Designing a minibinder against ribosomal-protein-alanine acetyltransferase

The target is ribosomal-protein-alanine acetyltransferase from Methanoregula.

Target sequence: MIRPHDLALFPLPQIRRATPADIAAIVAIEKESFIDPWEQAVFLEALTYYPTTYFVAECDGAVVGFVVGGLEDTGENIYGHLCNLGVSPRYRRRGIAKLLVNRVEHQFALELATGVQLEVRVSNTTAQRFYRRMRYREVFGIEHYYANGEDAIVMMKWFRF

Starting binder: MFKFKFKNFKSYKDYMKALDKLLKLARYLEENGPDSEEIEEQLKIYSKLLRDFRREYNRFYRK

Folding the sequences together gives this model.
Amino acid sequence: MIRPHDLALFPLPQIRRATPADIAAIVAIEKESFIDPWEQAVFLEALTYYPTTYFVAECDGAVVGFVVGGLEDTGENIYGHLCNLGVSPRYRRRGIAKLLVNRVEHQFALELATGVQLEVRVSNTTAQRFYRRMRYREVFGIEHYYANGEDAIVMMKWFRF
Amino acid sequence: MFKFKFKNFKSYKDYMKALDKLLKLARYLEENGPDSEEIEEQLKIYSKLLRDFRREYNRFYRK
């Protein structure tokens, strides 16, 4: 059980836009978190293409989490794509992932996106439950989506304007 | 002119059109319920096209 004064000892996370200086820390979190980590070049390219929907969580000057969002303009609609989300293992279960997702969703809405899409592994039930709590719905599956042949679940959240 | 057939997408714009149709179909089904085999077949077709596009062109999104 966490006592009130113990809660005061935890630094409050700050959510801010990512910069190129953050990439090394983002890559470190990625490698700790995923069996199929993105390469550094992919993080750098995403920052070049989507600088406004790319955020980090910072505690006491240390980057402890990240979210990479993309904007996909179809000509008729704009859709947000939640490309990647990671939180350092030592900082999990403190609501940091929720703060990151809230922040990128807010930015997607400001950019007039109709909604947000994402993909999760069928085996990743923890992430599936997390996104359901964030009010994402499972829409359809994609067979053999991942490099190891695993299926994906596509989940969506629609903004109401 | 775009050619949309039984193969991978030719360009980013082809992907965006397929994505738009897929997500409109999914939203239609959510709002109206499962009402036809034709809608479910279209979702299957467009989901395969999305997979192929993500694999070929979308290093920045997933893998």

All structures and outcomes here are computed predictions about the interface, not measurements.

1. The binder takes phenylalanine in place of Leu19, valine in place of Asp20 and glutamate in place of Arg55. On the target, Leu19 touches Glu72, Asp20 hydrogen-bonds to Thr74, Asn77 and Tyr79, and Arg55 to the His144 backbone. The variant is expected to be a far weaker binder, with no reliable placement, perhaps because those bonds are forfeited. The starting design remains the parent, the best so far and the base for the next step.

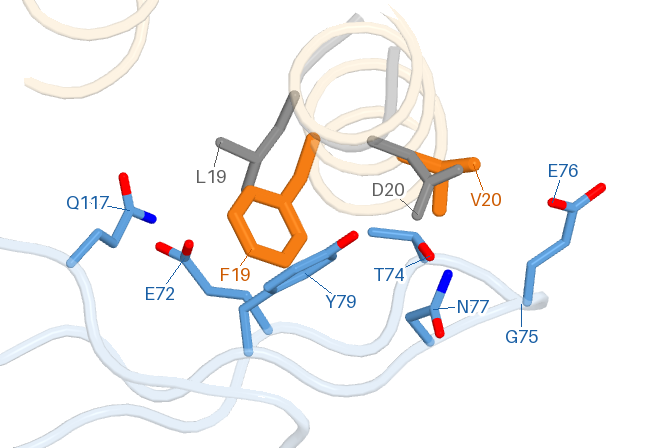
Valine in place of Asp20 and phenylalanine in place of Leu19, overlaid on the parent's pose, with old side chains gray, new ones orange and target residues, including Glu72, Thr74 and Tyr79, blue. The close-ups each come from a single predicted structure, whose polar contacts are dashed; a bond that most other predictions lack is treated as absent in the text.

2. Asparagine goes in place of Glu30, leucine in place of Ser47 and phenylalanine in place of Arg54. Binder Glu30 pairs with target Arg137, Ser47 touches target Phe140 and Ile142, and Arg54 forms salt bridges with target Glu72 and Glu119. A weaker binder is expected. Its position is uncertain, but a neutral ring probably suits those acids poorly.

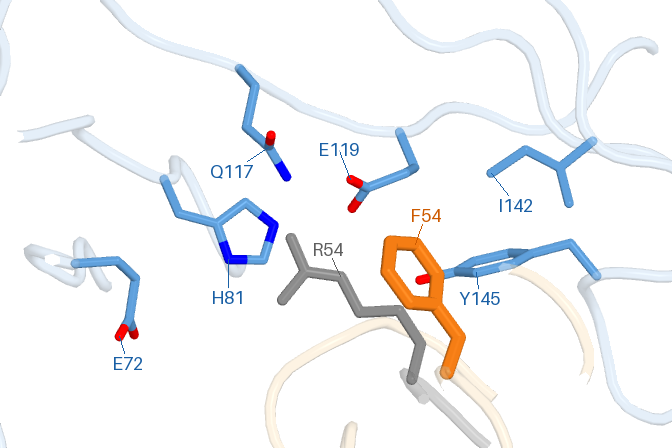
Phenylalanine in place of Arg54, near target Glu72, Glu119 and Tyr145.

3. This step puts isoleucine in place of Phe2, leucine in place of Lys5 and glutamate in place of Asp20. Only Asp20 has steady partners, around target Thr74. The result is expected to be a stronger binder and becomes the parent. Ile2 and Leu5 meet target Tyr49, and Ile2 also Tyr50. Glu20 keeps aspartate's hydrogen bonds while resting against more of that region. Added hydrophobic contact, longer reach or both may help.

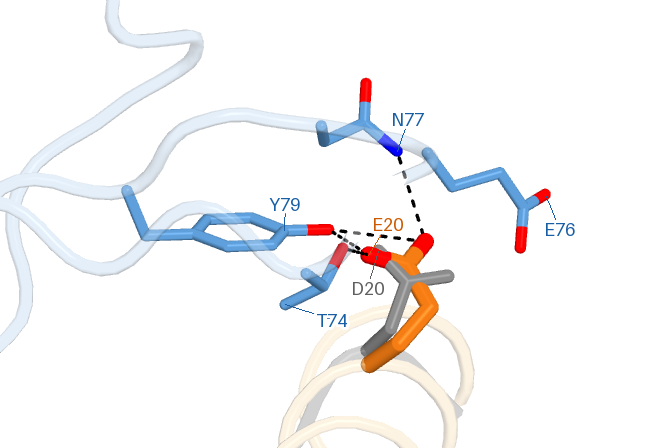
Glutamate in place of Asp20, near target Thr74, Asn77 and Tyr79.

4. Next come glutamine in place of Leu23, glutamate in place of Arg27, and aspartate in place of both Glu30 and Arg54. On the target, Leu23 touches Tyr79 and Met156, positions 27 and 30 meet Trp158, and Arg54 pairs with Glu119. The expectation is a far weaker binder. No dependable pose emerges, though Asp54 could be repelled by the target's glutamates.

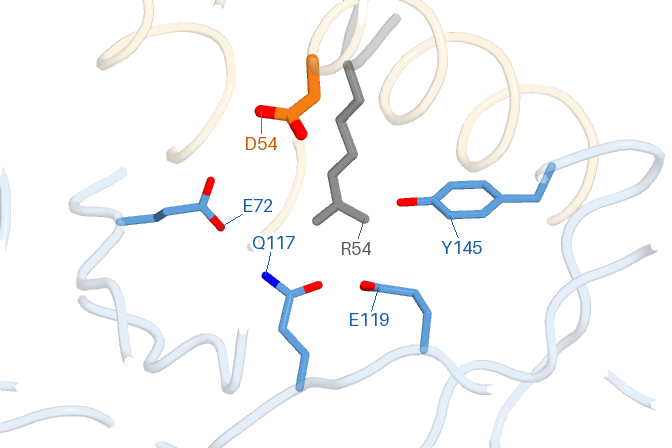
Aspartate in place of Arg54, overlaid on the parent's pose near target Glu72 and Glu119.

5. The mutations are isoleucine in place of Glu20, tryptophan in place of Arg51, glutamine in place of Phe60 and isoleucine in place of Tyr61. The old residues' target partners include Asn77, Ile142, Tyr49 and Glu72, respectively. This is expected to be a much weaker binder, and it cannot be placed with confidence. Losing hydrogen-bonding groups and the tail's aromatic rings may both matter.

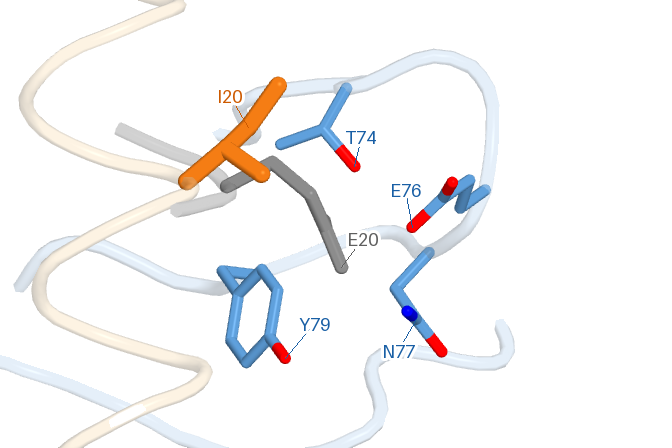
Isoleucine in place of Glu20, near target Thr74, Asn77 and Tyr79.

6. The binder receives phenylalanine in place of Leu23, valine in place of Glu30, isoleucine in place of Leu43 and arginine in place of Lys63. In order, the old residues meet target Tyr79 and Met156, Trp158, Phe140, and the Ala147 backbone. Expected to be a stronger binder, this becomes the parent. Phe23 keeps leucine's partners and spreads to target Gly115, Val116, Gln117 and Trp158. Val30 lies against target Arg137 and Trp158, Ile43 stays on Phe140, and Arg63 touches target Trp38 and pairs with Asp36. Fuller packing and the new salt bridge are plausible causes.

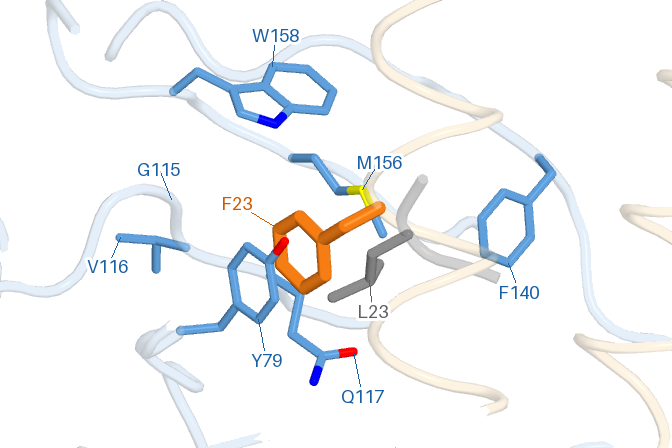
Phenylalanine in place of Leu23, near target Tyr79, Gln117, Met156 and Trp158.

7. Lysine goes in place of Arg27, isoleucine in place of Asn58 and phenylalanine in place of Arg62. On the target, Arg27 touches Trp158, Asn58 grazes Glu72, and Arg62 meets Phe34 and Asn84. A stronger binder is expected, so these mutations join the parent. Lys27 keeps Trp158, Ile58 has no lasting partner, and Phe62 rests on target Tyr145 while its backbone bonds to target Trp38. Binder Lys48 also pairs with target Glu143. The aromatic contact may contribute, though no mutation is tested alone.

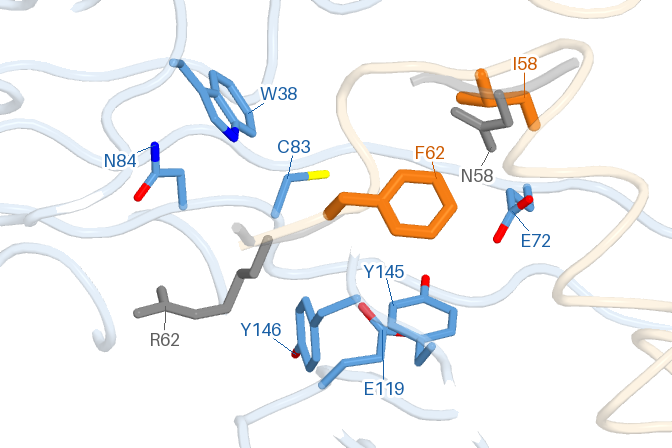
Phenylalanine in place of Arg62 and isoleucine in place of Asn58, with target Trp38, Glu72 and Tyr145.

8. This step tries isoleucine in place of Glu20, lysine in place of Arg55, tryptophan in place of Phe62 and methionine in place of Arg63. The first three contact target Asn77, His144 and Tyr145, respectively, while Arg63 now pairs with the target's Glu30 and Asp36. The variant is expected to be a far weaker binder. Its pose is unresolved, but nonpolar side chains at 20 and 63 likely sacrifice useful polar bonds.

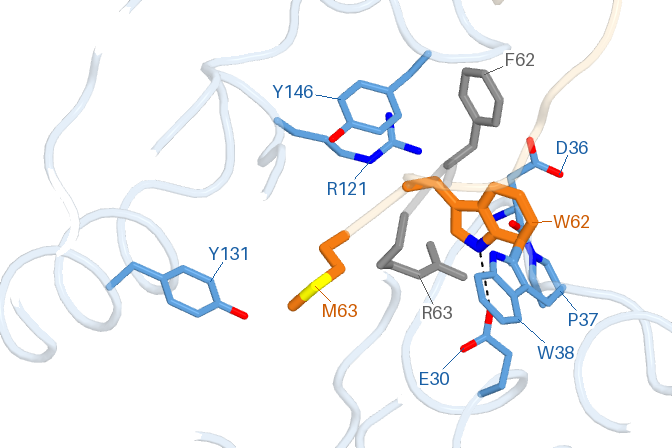
Methionine in place of Arg63 and tryptophan in place of Phe62, near target Glu30, Asp36 and Trp38.

9. Here the binder has tyrosine in place of Leu19, aspartate in place of Glu20, valine in place of Ala26 and glutamate in place of Val30. Leu19 and Glu20 sit by target Thr74, Ala26 on target Val139 and Phe140, and Val30 on target Arg137. It is expected to be a weaker binder. Tyr19 and Val26 find extra partners, Asp20 keeps the hydrogen bonds and binder Glu30 pairs with Arg137, so local contacts do not explain the decline. Losses elsewhere, including Lys48's salt bridge, might.

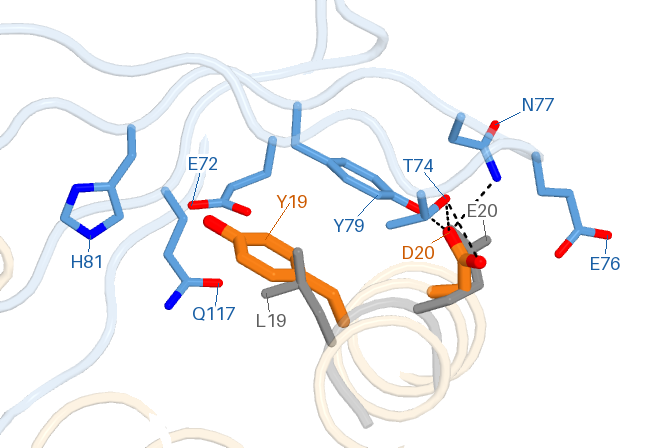
Aspartate in place of Glu20 and tyrosine in place of Leu19, near target Glu72, Thr74 and Tyr79.

10. Next are serine in place of Glu20, leucine in place of Lys44, lysine in place of Arg59 and leucine in place of Phe60. On the target, Glu20 bonds around Thr74, Lys44 brushes Glu143, Arg59 pairs with Glu45, and Phe60 lies among Trp38, Tyr49 and Tyr50. A weaker binder is expected. Although Leu44 settles against Glu143, Ser20 trades glutamate's hydrogen bonds for bonding to target Glu76, Lys59 loses the salt bridge and Leu60 leaves Tyr49. Shorter reach is a likely cause.

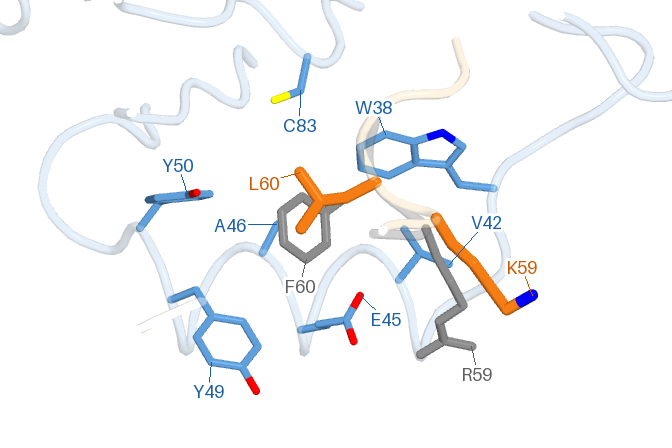
Leucine in place of Phe60 and lysine in place of Arg59, near target Trp38, Glu45 and Tyr49.

11. The mutations are leucine in place of Phe23, threonine in place of Ala26, leucine in place of Ile43 and tyrosine in place of Phe62. The first three surround target Phe140, and Phe62 touches target Tyr145. The prediction is a far weaker binder. Thr26 and Tyr62 gain contacts, but Leu23 retains only target Tyr79, to which binder Glu20 no longer hydrogen-bonds. The ring at 23 may support that whole patch.

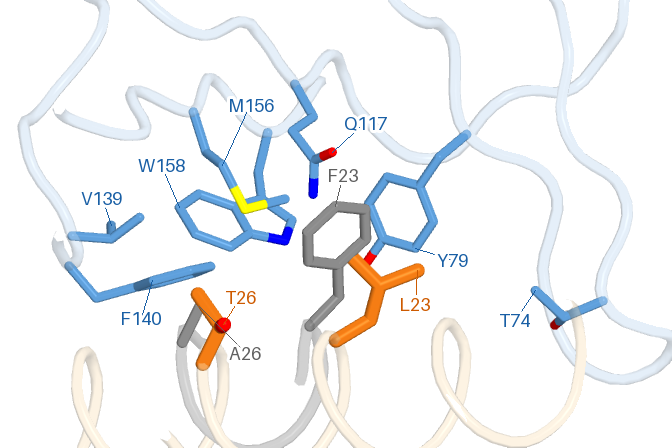
Leucine in place of Phe23 and threonine in place of Ala26, near target Tyr79, Phe140 and Met156.

12. Isoleucine goes in place of Leu49, lysine in place of Arg55 and serine in place of Tyr61. Leu49 has no regular partner, Arg55 bonds to target His144, and Tyr61 bonds to target Tyr50 and Glu72 while touching His81 and Cys83. This is expected to be a much weaker binder. Ile49 and Lys55 behave like their predecessors, but Ser61 shifts to target Trp38 and Tyr146, making the vacated tyrosine site the likeliest cause.

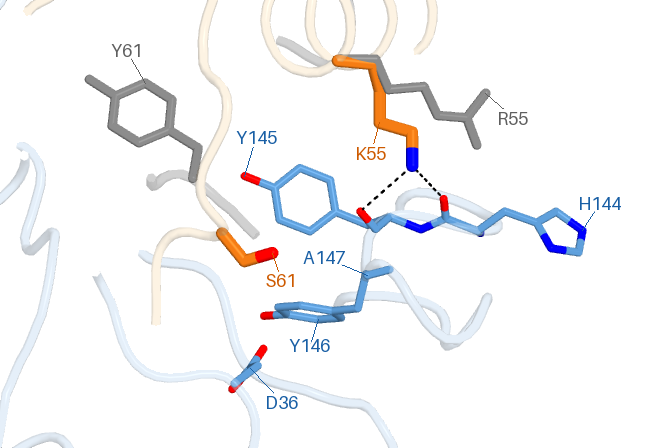
Serine in place of Tyr61 and lysine in place of Arg55, with the parent overlaid on the new pose near target His144 and Tyr146.

13. This step puts glutamine in place of both Glu20 and Arg55, aspartate in place of Ser47 and glycine in place of Arg54. On the target, Glu20 bonds around Thr74, Arg55 bonds to His144, Ser47 touches Phe140 and Ile142, and Arg54 pairs with Glu72 and Glu119. A far weaker binder is expected, without a trustworthy pose. Glycine cannot form those salt bridges and may loosen the helix, while Asp47 would bring charge to a hydrophobic surface.

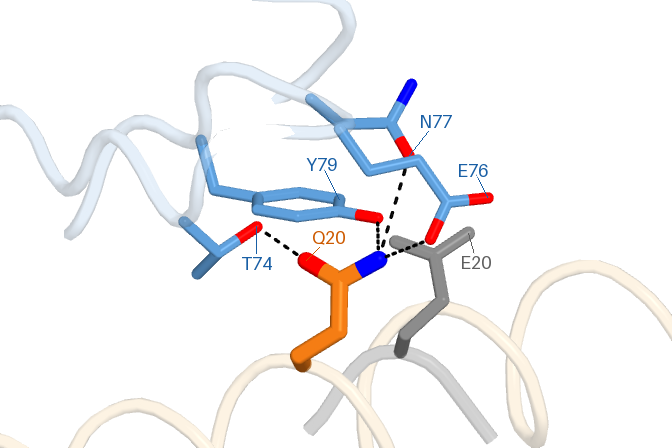
Glutamine in place of Glu20, near target Thr74, Asn77 and Tyr79.

14. The binder takes aspartate in place of Glu20, lysine in place of Arg55 and proline in place of Arg59, whose target partners include Asn77, His144 and Glu45, respectively. It is expected to be a weaker binder. Lys55 keeps its bond, but Asp20 misses Asn77 and Pro59 makes no sustained contact, which may account for the drop.

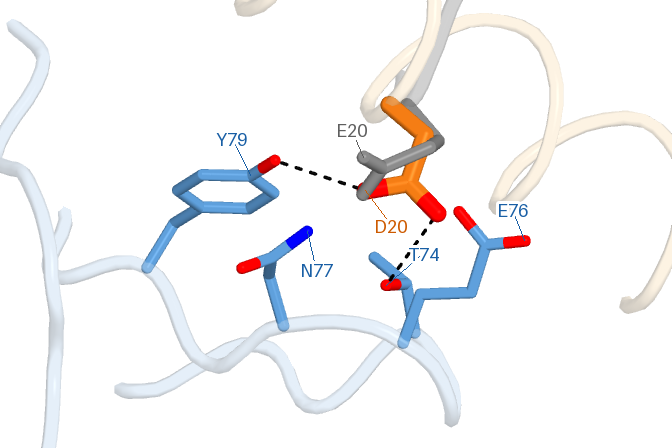
Aspartate in place of Glu20, near target Thr74, Asn77 and Tyr79.

15. Now come methionine in place of Leu5, glutamine in place of Arg51 and glutamate in place of Phe62. On the target, Leu5 touches Tyr49, Arg51 meets Ile142, Tyr145 and the Glu143 backbone, and Phe62 rests on Tyr145. The expected result is a far weaker binder. Met5 holds its contact, but Gln51 keeps only Tyr145 and Glu62 merely skims the surface. Thinner packing around Tyr145 probably contributes.

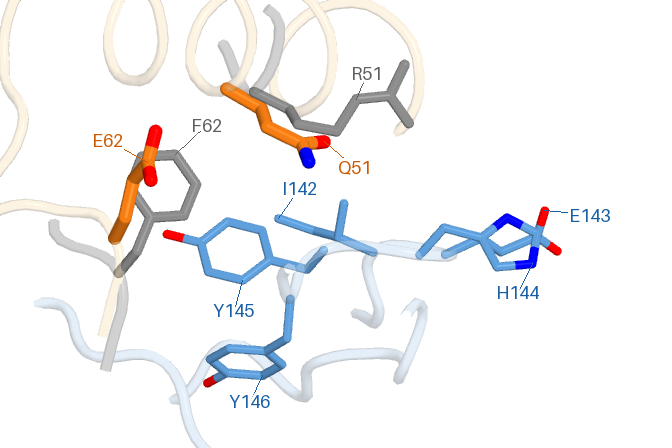
Glutamine in place of Arg51 and glutamate in place of Phe62, near target Ile142, Glu143 and Tyr145.

16. Histidine goes in place of both Tyr15 and Phe60, isoleucine in place of Val30 and methionine in place of Arg63. In that order, the old residues engage target Glu72, the patch around Tyr49, Arg137, and the acids Glu30 and Asp36. This is expected to be a far weaker binder. Ile30 adds target Val139, but the histidines and Met63 hardly reach the target, suggesting that several anchors give way together.

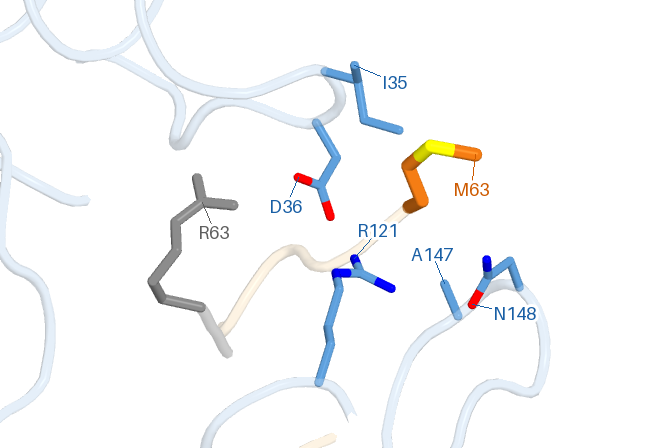
Methionine in place of Arg63, with the parent overlaid on the new pose near target Asp36, Arg121 and Ala147.

17. This step tries arginine in place of Lys27, proline in place of Arg59 and serine in place of Tyr61. On the target, Lys27 touches Trp158, Arg59 pairs with Glu45, and Tyr61 bonds to Tyr50 and Glu72. A weaker binder is expected. Arg27 keeps Trp158, Pro59 makes only glancing contacts, and Ser61 bonds just to target His81. The tail's reduced grip is the probable cost.

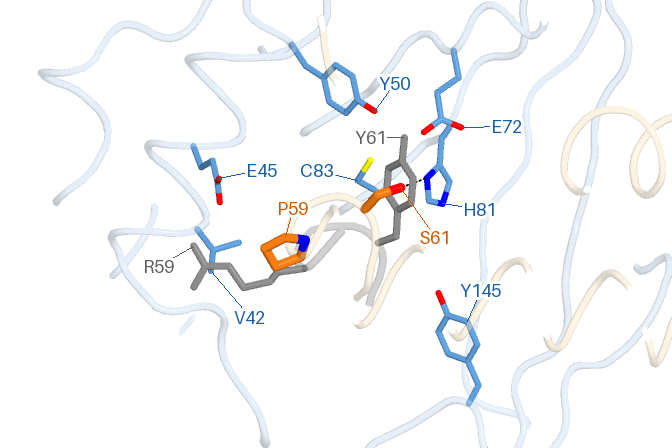
Serine in place of Tyr61 and proline in place of Arg59, near target Glu45, Tyr50 and His81.

18. The mutations are isoleucine in place of both Phe23 and Phe62, and tyrosine in place of Lys27. Phe23 touches target Tyr79, Gln117, Phe140 and Met156, Phe62 target Tyr145, and Lys27 target Trp158. The variant is expected to be a weaker binder. Tyr27 and Ile62 retain their partners, while Ile23 loses Gln117 and Phe140, perhaps because it underfills the site.

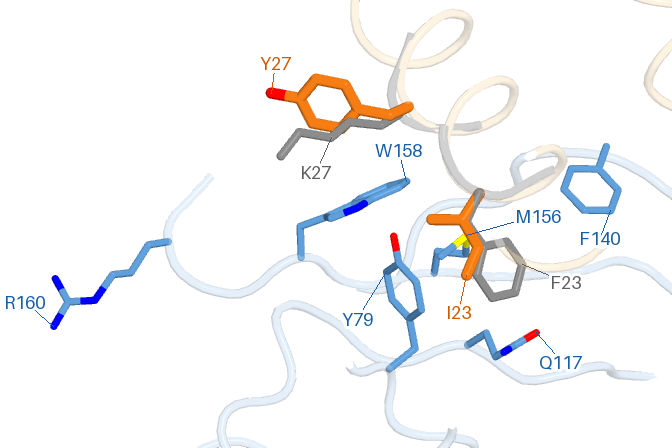
Isoleucine in place of Phe23 and tyrosine in place of Lys27, near target Tyr79, Met156 and Trp158.

The best design comes from step 7 and carries the mutations of steps 3, 6 and 7. It is expected to be a far stronger binder than the start, with a confidently predicted interface.

Final binder: MIKFLFKNFKSYKDYMKALEKLFKLAKYLVENGPDSEEIEEQIKIYSKLLRDFRREYIRFYFR

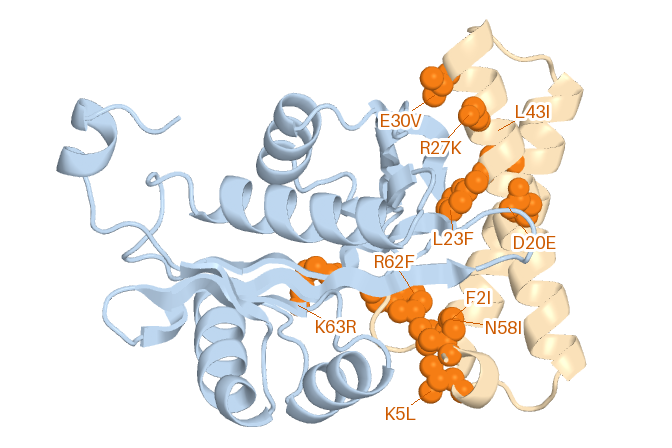
The final complex, with the target pale blue, the binder pale orange and side chains that differ from the start as orange spheres.

Because the mutations come in groups, preferences at single positions are inferences. On the binder's first helix, the predictions favor glutamate at 20, reaching target Thr74, Asn77 and Tyr79, and phenylalanine at 23, against target Tyr79 and Met156. On the second, they favor keeping Arg54 by target Glu72 and Glu119, and Arg51 and Arg55 along the target backbone at Glu143 and His144.

In the binder's tail, they favor aromatic residues flanked by arginines: Phe60, Tyr61 and Phe62 for the surface around target Trp38, Tyr50 and Tyr145, Arg59 for target Glu45, and Arg63 for target Glu30 and Asp36. Aliphatic side chains at binder positions 2 and 5 may help cover target Tyr49. The predictions argue against shorter or nonpolar residues at 20, smaller ones at 23, removing the positive charge at 51, 54, 59 or 63, and trading the tail's rings for small or polar side chains.